Mutating a minibinder against a DUF523 domain-containing protein

Target, a DUF523 domain-containing protein: MKQEKVLVSACLLGIRTRYDGSASVSQKVLKLCKTKCCIPVCPEQLAGFSTPRPPMEFRGGDAECVLKGCGKIVRVESGEDVTLKMLKGAKEALKLLEITGGVAFAILKERSPSCGVNKVYVDGEIVDGTGIFAYLLKKEGVKVYSEEELS

Starting binder: NQEEERERLIEERLEFYDRAIEMYDAYEDEEEALEEIEEFLEQFRDSEAGRVVLDVIREELAQVEAANQ

In silico complex, binder last:
Amino acid sequence: MKQEKVLVSACLLGIRTRYDGSASVSQKVLKLCKTKCCIPVCPEQLAGFSTPRPPMEFRGGDAECVLKGCGKIVRVESGEDVTLKMLKGAKEALKLLEITGGVAFAILKERSPSCGVNKVYVDGEIVDGTGIFAYLLKKEGVKVYSEEELS
Amino acid sequence: NQEEERERLIEERLEFYDRAIEMYDAYEDEEEALEEIEEFLEQFRDSEAGRVVLDVIREELAQVEAANQ
Repeated sequence: MKQEKVLVSACLLGIRTRYDGSASVSQKVLKLCKTKCCIPVCPEQLAGFSTPRPPMEFRGGDAECVLKGCGKIVRVESGEDVTLKMLKGAKEALKLLEITGGVAFAILKERSPSCGVNKVYVDGEIVDGTGIFAYLLKKEGVKVYSEEELS
Repeated sequence: NQEEERERLIEERLEFYDRAIEMYDAYEDEEEALEEIEEFLEQFRDSEAGRVVLDVIREELAQVEAANQ
């Protein structure tokens, strides 16, 4: 009997994929994965960004603003525009939906420019908003939760 | 309705991004890829979606050109 498949930000499982080379392990996510088939994903690594890498954030607005043309994703320190590369990584990660035949839901790392579910950094501030990969998953009809929404 | 219109406009922009990504992957050299994408998108500058993506490509090209100096 096959377990439900769940997409999970790799760092929540203890895989060191974060921008500073760390993980952000969540014991609640690990516990859930004992009964679910958790599929780790890091859209930023799939984009070809290194680990570690310079931190990135939004300018002008979140993922929806980026897609409307009123926002972008930049490296914080240099100002380098990485919008196209981030979109490339997010679209690569979306292939997991096709490859797996679908997932029951996703659990993504909050505040990440790729994975943020309810909060992202825009112009140096935490605001309500959605990261690029989280936004695209929602558009595909996938339920998306952050690690902070687990009880 | 407004939500359906918003979704359709975003889908149009995503289609241009898909094309840009395909072209980006078709070249070994990043600067060359971005130059070719820019040239392609100029054909669609009268489209709002085309202009949005063109502006992104131009910013990235300028940064790559500066880095390759």

All structures and changes in binding described here were computed, not measured.

Following p.Arg6Phe and p.Val52Met, the binder was predicted to bind less tightly. Arg6, in its first helix, had formed a salt bridge with target Glu64, while Val52, in its third, lay against target Lys68 and Gly69. The mutant could not be placed reliably, so either the lost charge or the longer methionine might have been responsible. The starting design remained the parent.

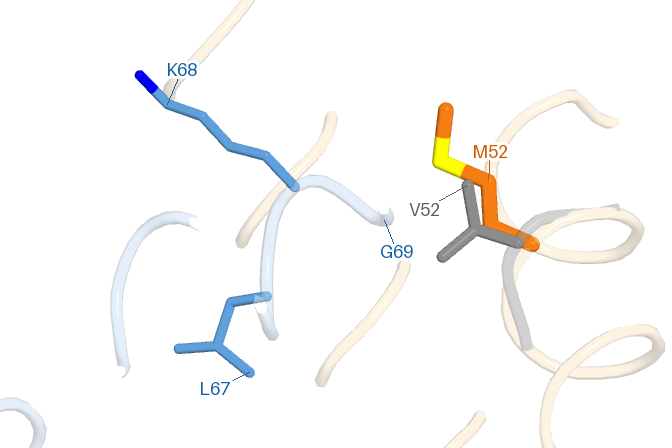
The p.Val52Met site near target Leu67, Lys68 and Gly69, with the old side chain gray, the new one orange and target residues blue. In every panel, a dashed line is a polar contact in that particular model; the description keeps to bonds found in a majority of the models.

The pair p.Asp25Trp and p.Glu60Tyr seemed to diminish predicted affinity and was dropped. Asp25, in helix 1, had paired with target Lys88. Glu60, in helix 3, had hydrogen-bonded to the backbone of target Thr83 and Leu84, despite the like charge of target Asp81 nearby. Bulky aromatics may have suited these polar sites poorly, but no dependable pose emerged.

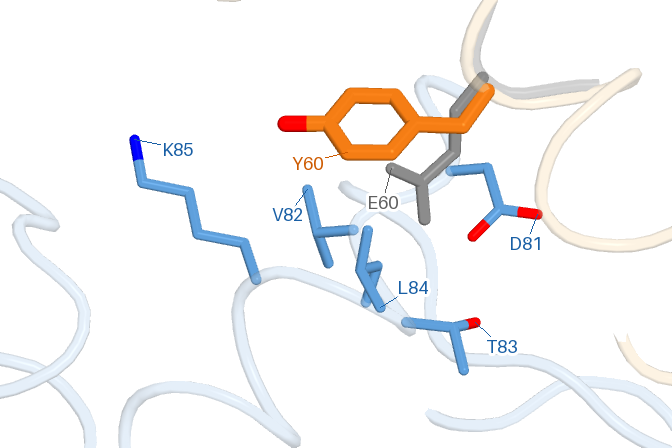
The p.Glu60Tyr site beside target residues Asp81 to Lys85.

Should p.Leu14Val be adopted, the model indicated, the target would be held far more weakly. Leu14 had reached from helix 1 to target Leu67, Leu136 and Lys139. The shorter valine plausibly filled this largely hydrophobic patch less well in this parent, although its placement was uncertain. Leucine stayed.

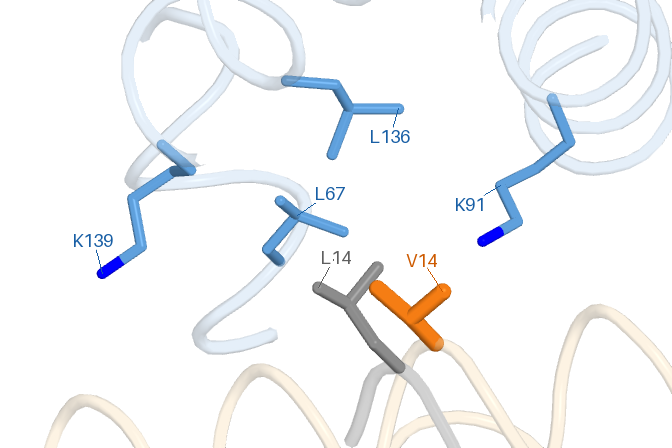
The p.Leu14Val site with target Leu67, Lys91, Leu136 and Lys139.

When placed in the parent, p.Gln2Pro and p.Glu11Asp shifted computed binding favorably, and both were carried forward. Position 2, at the start of helix 1, made no lasting target contact with either side chain. Asp11 kept glutamate's salt bridge to target Lys139, while binder Glu60 lost its hydrogen bond to target Thr83. These contacts did not explain the gain.

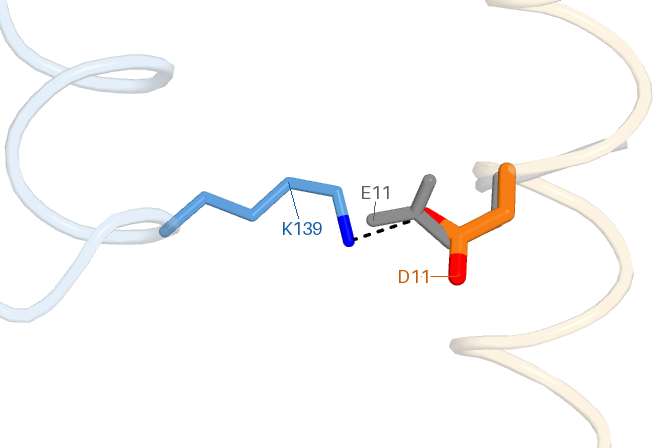
The p.Glu11Asp site with target Lys139.

The mutation p.Glu60Ile rendered the binder far less potent in the prediction and was discarded. Glu60 had still been hydrogen-bonding to the backbone of target Leu84. Isoleucine removed the like charge near target Asp81, but its side chain cannot hydrogen-bond, and the complex could not be modelled convincingly. Polarity here perhaps mattered more than relieving repulsion.

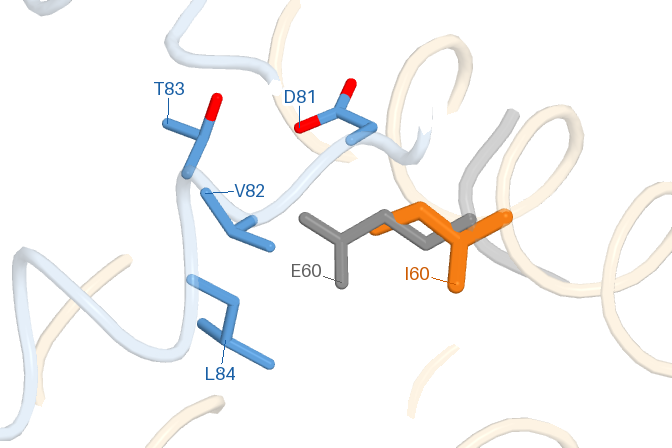
The p.Glu60Ile mutant laid onto the parent's pose, with target Asp81 to Leu84.

Following p.Arg13Thr, the binder was expected to bind far more tightly, and this mutant became the parent. Arg13, in helix 1, had hydrogen-bonded to the backbone of target Leu67 and rested against target Lys68. Threonine kept the bond and added packing against Leu67. Binder Leu9 and Ile10 now met Lys68, and Ile10 also reached target Glu64. Removing a long cation from beside a lysine probably let the helix settle closer.

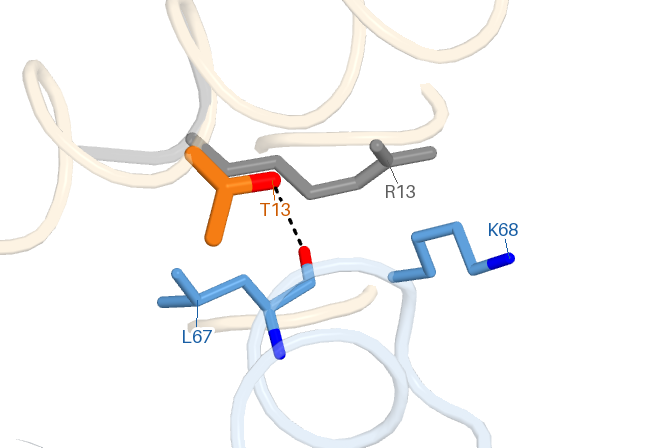
The p.Arg13Thr site with target Leu67 and Lys68.

Together, p.Leu34Ile and p.Val56Arg seemed to reduce modelled affinity and were not kept. Leu34, in helix 2, had only grazed target Leu84, and isoleucine made no consistent contact. Val56, in helix 3, had rested on target Thr83. Arginine added a salt bridge to target Asp81 and a backbone hydrogen bond to target Gly71, but approached the like charge of target Lys72. Binder Ile57 also lost Leu84, and binder Glu30 its salt bridge to target Lys85, so the larger side chain may have disturbed the fit.

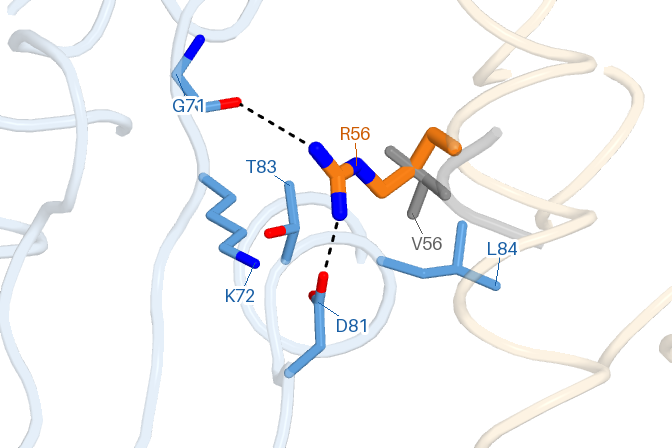
The p.Val56Arg site with target Gly71, Lys72, Asp81, Thr83 and Leu84.

With p.Leu14Val and p.Glu59Asp adopted, the target was predicted to be held about equally tightly, so the parent stood. Val14 kept target Leu67 but lost Leu136 and Lys139, and binder Asp18 no longer leaned on target Lys91. In helix 3, Asp59 stayed against target Asp81, as glutamate had, and gained a salt bridge to target Lys72. That bridge may have offset the lost packing, or the newer parent may have tolerated valine better.

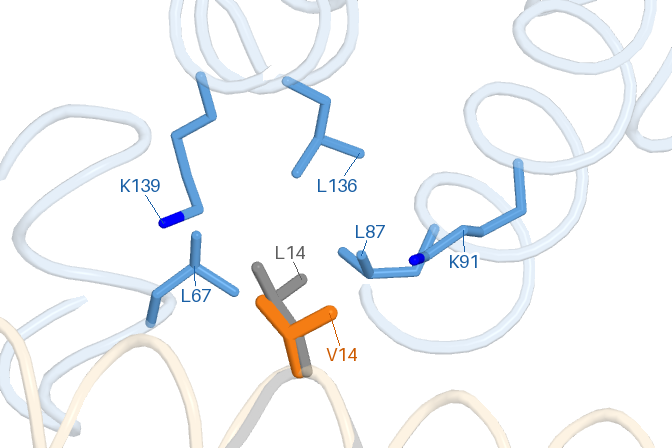
The p.Leu14Val site with target Leu67, Leu87, Lys91, Leu136 and Lys139.

Introduced into the parent, p.Glu28Pro left computed binding about where it was and was set aside. Neither glutamate nor proline at this binder loop position engaged the target consistently, which probably explained the indifference.

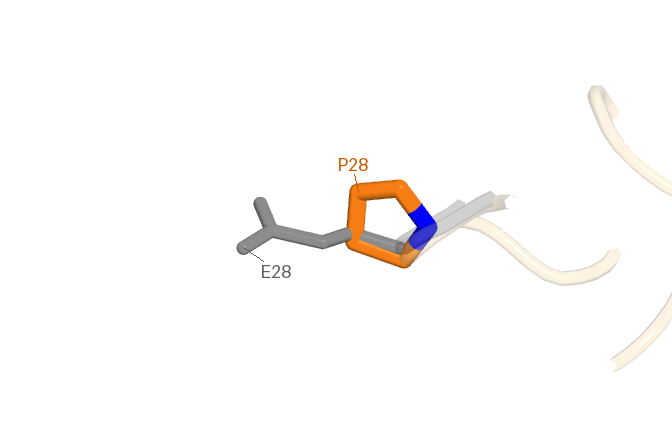
The p.Glu28Pro site, with no target residue close enough to draw.

The mutations p.Asn1Gly and p.Val56His made the binder less potent in the model and were dropped. The N-terminal residue had no stable target contact either way. His56 kept valine's contact with target Thr83, touched Lys72, and hydrogen-bonded to Asp81 and the Gly71 backbone, while binder Asp25 settled against target Lys88. These additions did not explain the loss. As with arginine, a large polar residue may have cost more to bury than its bonds repaid.

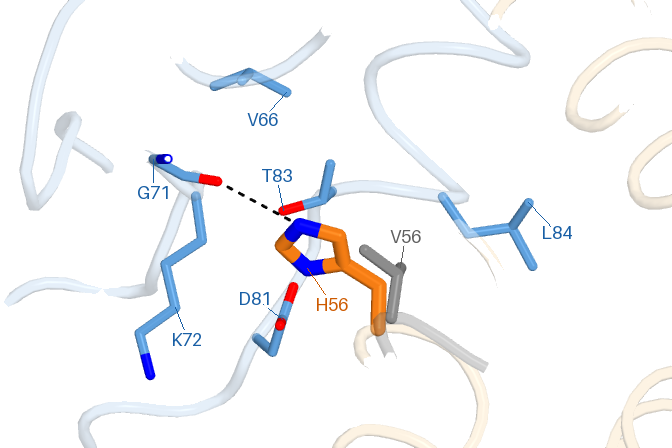
The p.Val56His site with target Val66, Gly71, Lys72, Asp81, Thr83 and Leu84.

Following p.Tyr17Pro and p.Ala20Val, predicted binding was far weaker, and the parent was retained. Tyr17, midway along helix 1, had covered target Leu67, Leu84 and Leu87, whereas Ala20 merely brushed Leu84. No credible pose was found. Proline both removes the ring and disrupts helices, making it the likelier cause, though the mutations were not separated.

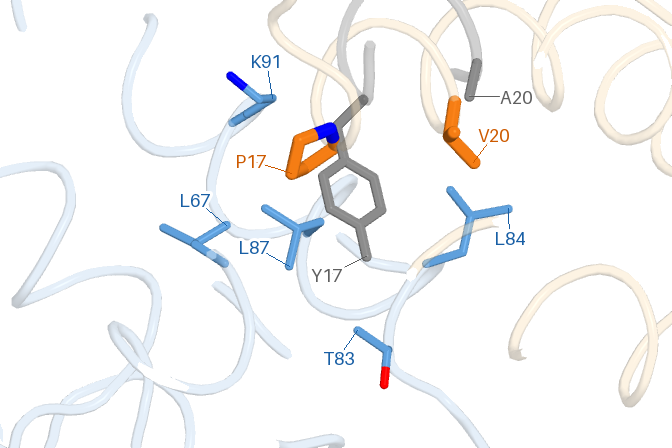
The p.Tyr17Pro and p.Ala20Val mutant laid onto the parent's pose, with target Leu67, Thr83, Leu84, Leu87 and Lys91.

The mutation p.Ile57Val seemed to leave predicted affinity intact and was not taken up. Ile57, in helix 3, had touched target Leu84, and the shorter valine no longer did so reliably. That contact apparently contributed little.

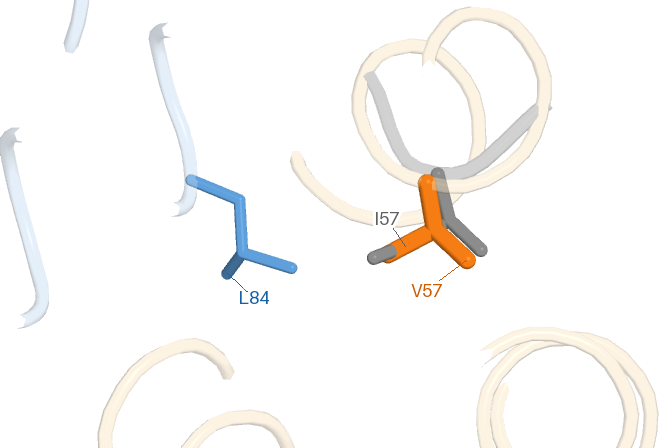
The p.Ile57Val site with target Leu84.

Were p.Asp18Glu and p.Glu59Ile adopted, the target would be held about as tightly, according to the model. Glu18, in helix 1, preserved aspartate's packing and salt bridge with target Lys91. Ile59 lay against target Asp81 without glutamate's like charge, but the pair showed no net benefit. The parent was unchanged.

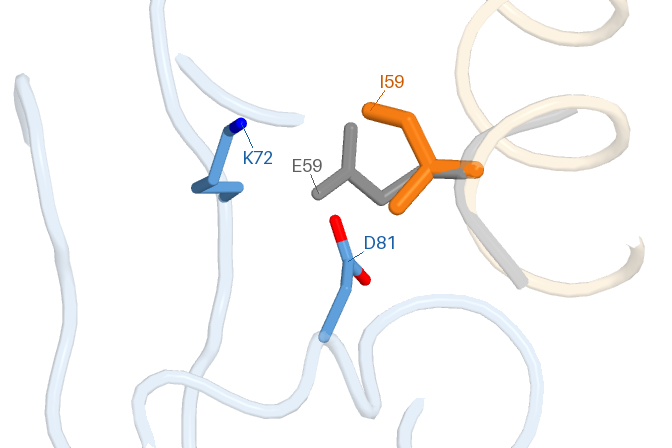
The p.Glu59Ile site with target Lys72 and Asp81.

Placed in the parent, p.Asp18Gln and p.Glu60Asn shifted computed binding very unfavorably and were discarded. Asp18 had paired with target Lys91. Glu60, in this parent, had bonded to the backbone of target Thr83 and Leu84 and paired with target Lys85. Neutral amides cannot form either salt bridge, a plausible cause, though the mutant's pose was unresolved.

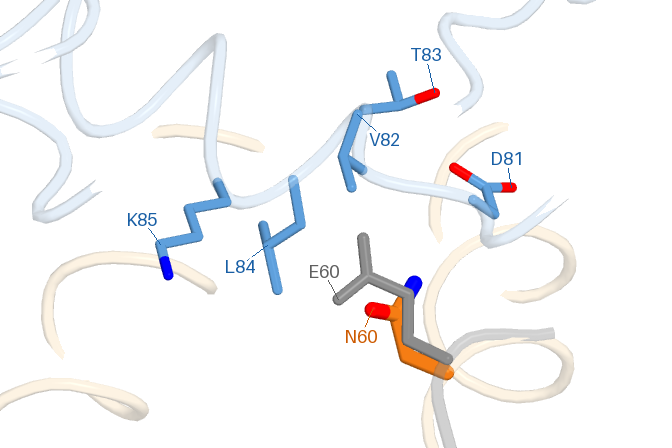
The p.Glu60Asn site beside target residues Asp81 to Lys85.

The mutation p.Thr13Asn rendered the binder far less potent by prediction, so threonine stayed. Asparagine kept the hydrogen bond to the target Leu67 backbone but lost the packing against that residue, and binder Ile10 lost target Glu64. Arginine, threonine and asparagine had all made the bond, so threonine's advantage probably lay in its compact, branched shape and methyl group.

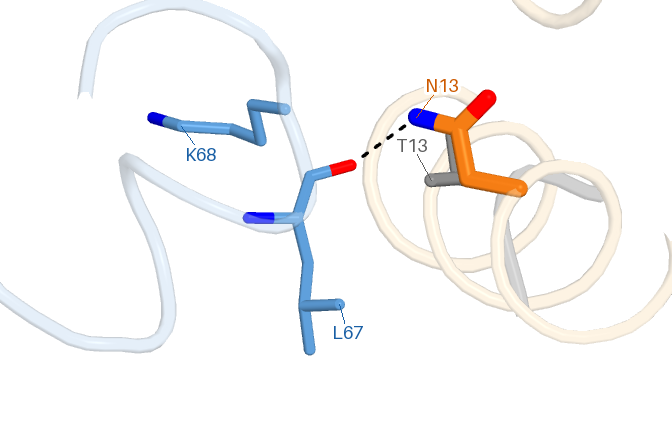
The p.Thr13Asn site with target Leu67 and Lys68.

Following p.Tyr17Asn and p.Asp18Glu, the binder was expected to bind far less tightly, and neither was kept. No trustworthy pose was obtained. Glu18 had earlier maintained the salt bridge to target Lys91 in a tolerated mutant, so suspicion fell on Asn17, which seemed too small and polar to replace tyrosine over target Leu67, Leu84 and Leu87.

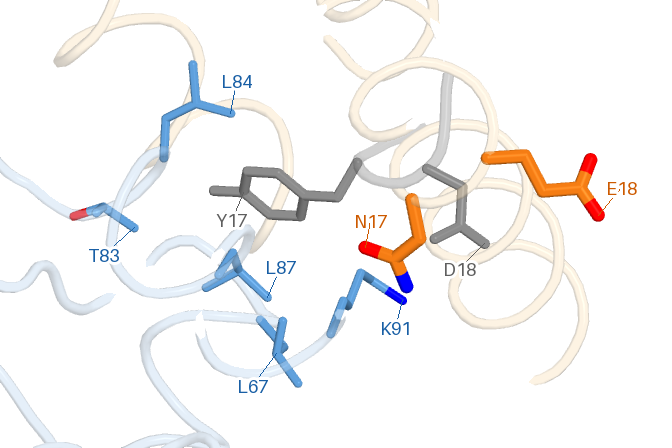
The p.Tyr17Asn and p.Asp18Glu mutant laid onto the parent's pose, with target Leu67, Thr83, Leu84, Leu87 and Lys91.

Together, p.Glu59Ile and p.Glu60Arg seemed to enhance predicted affinity and were carried forward. Both removed negative charge from beside target Asp81, which Ile59 still touched. Arg60 gave up glutamate's contacts with target Thr83, Leu84 and Lys85 for packing and a salt bridge with target Glu80. Binder Gln63 gained a backbone hydrogen bond to target Gly79 and binder Asp25 settled against target Lys88, while binder Tyr24 lost Lys88 and binder Glu30 lost Lys85. Better charge matching probably helped, though arginine was never tested alone.

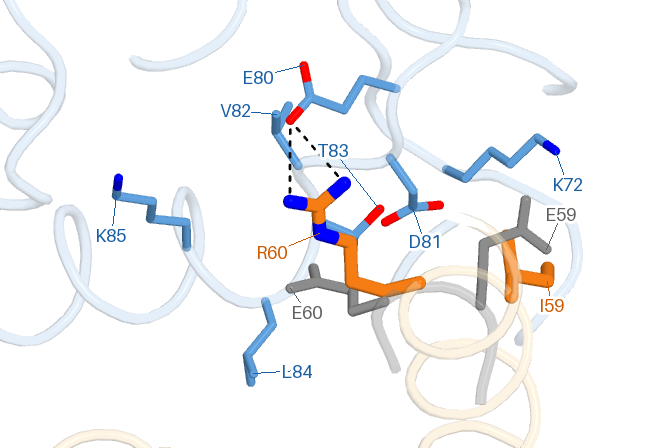
The p.Glu60Arg and p.Glu59Ile sites with target Lys72 and Glu80 to Lys85.

That mutant was the best overall, with a confidently modelled interface and far better predicted binding than the start. It carried p.Gln2Pro, p.Glu11Asp, p.Arg13Thr, p.Glu59Ile and p.Glu60Arg.

Final binder: NPEEERERLIDETLEFYDRAIEMYDAYEDEEEALEEIEEFLEQFRDSEAGRVVLDVIRIRLAQVEAANQ

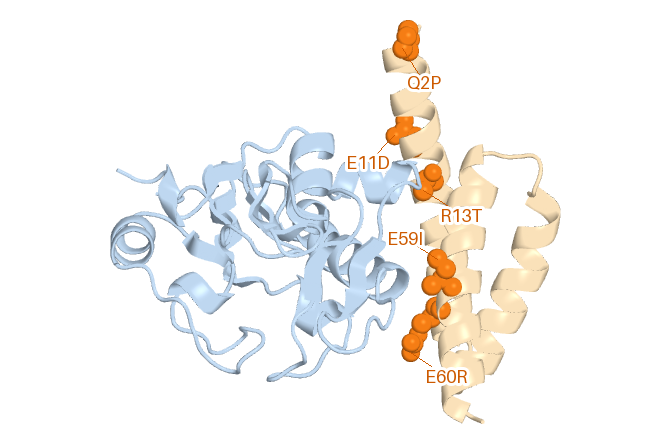
The final complex, with the target pale blue, the binder pale orange and side chains that differ from the start as orange spheres.

The predictions favored a binder whose first helix covered the target's Leu67, Leu84, Leu87 and Leu136 with hydrophobic side chains, namely Ile10, Leu14, Tyr17, Ile21 and Tyr24. Threonine at binder position 13, against target Leu67, gave the clearest single gain. Around this core, binder Arg6, Asp11, Asp18 and Asp25 paired with target Glu64, Lys139, Lys91 and Lys88, respectively.

On helix 3, the predictions favored keeping the small Val52 and Val56, with Ile59 and Arg60 facing the target's acidic Glu80 and Asp81. Position 60 seemed to need a long, charged side chain, since every mutant with an uncharged residue there fared worse. Binder positions 28 and 57 tolerated the changes tried. The predictions argued against arginine or asparagine at 13, losing the ring at 17, large polar residues at 56 and, less consistently, shortening Leu14, although several of these lessons rested on paired mutations.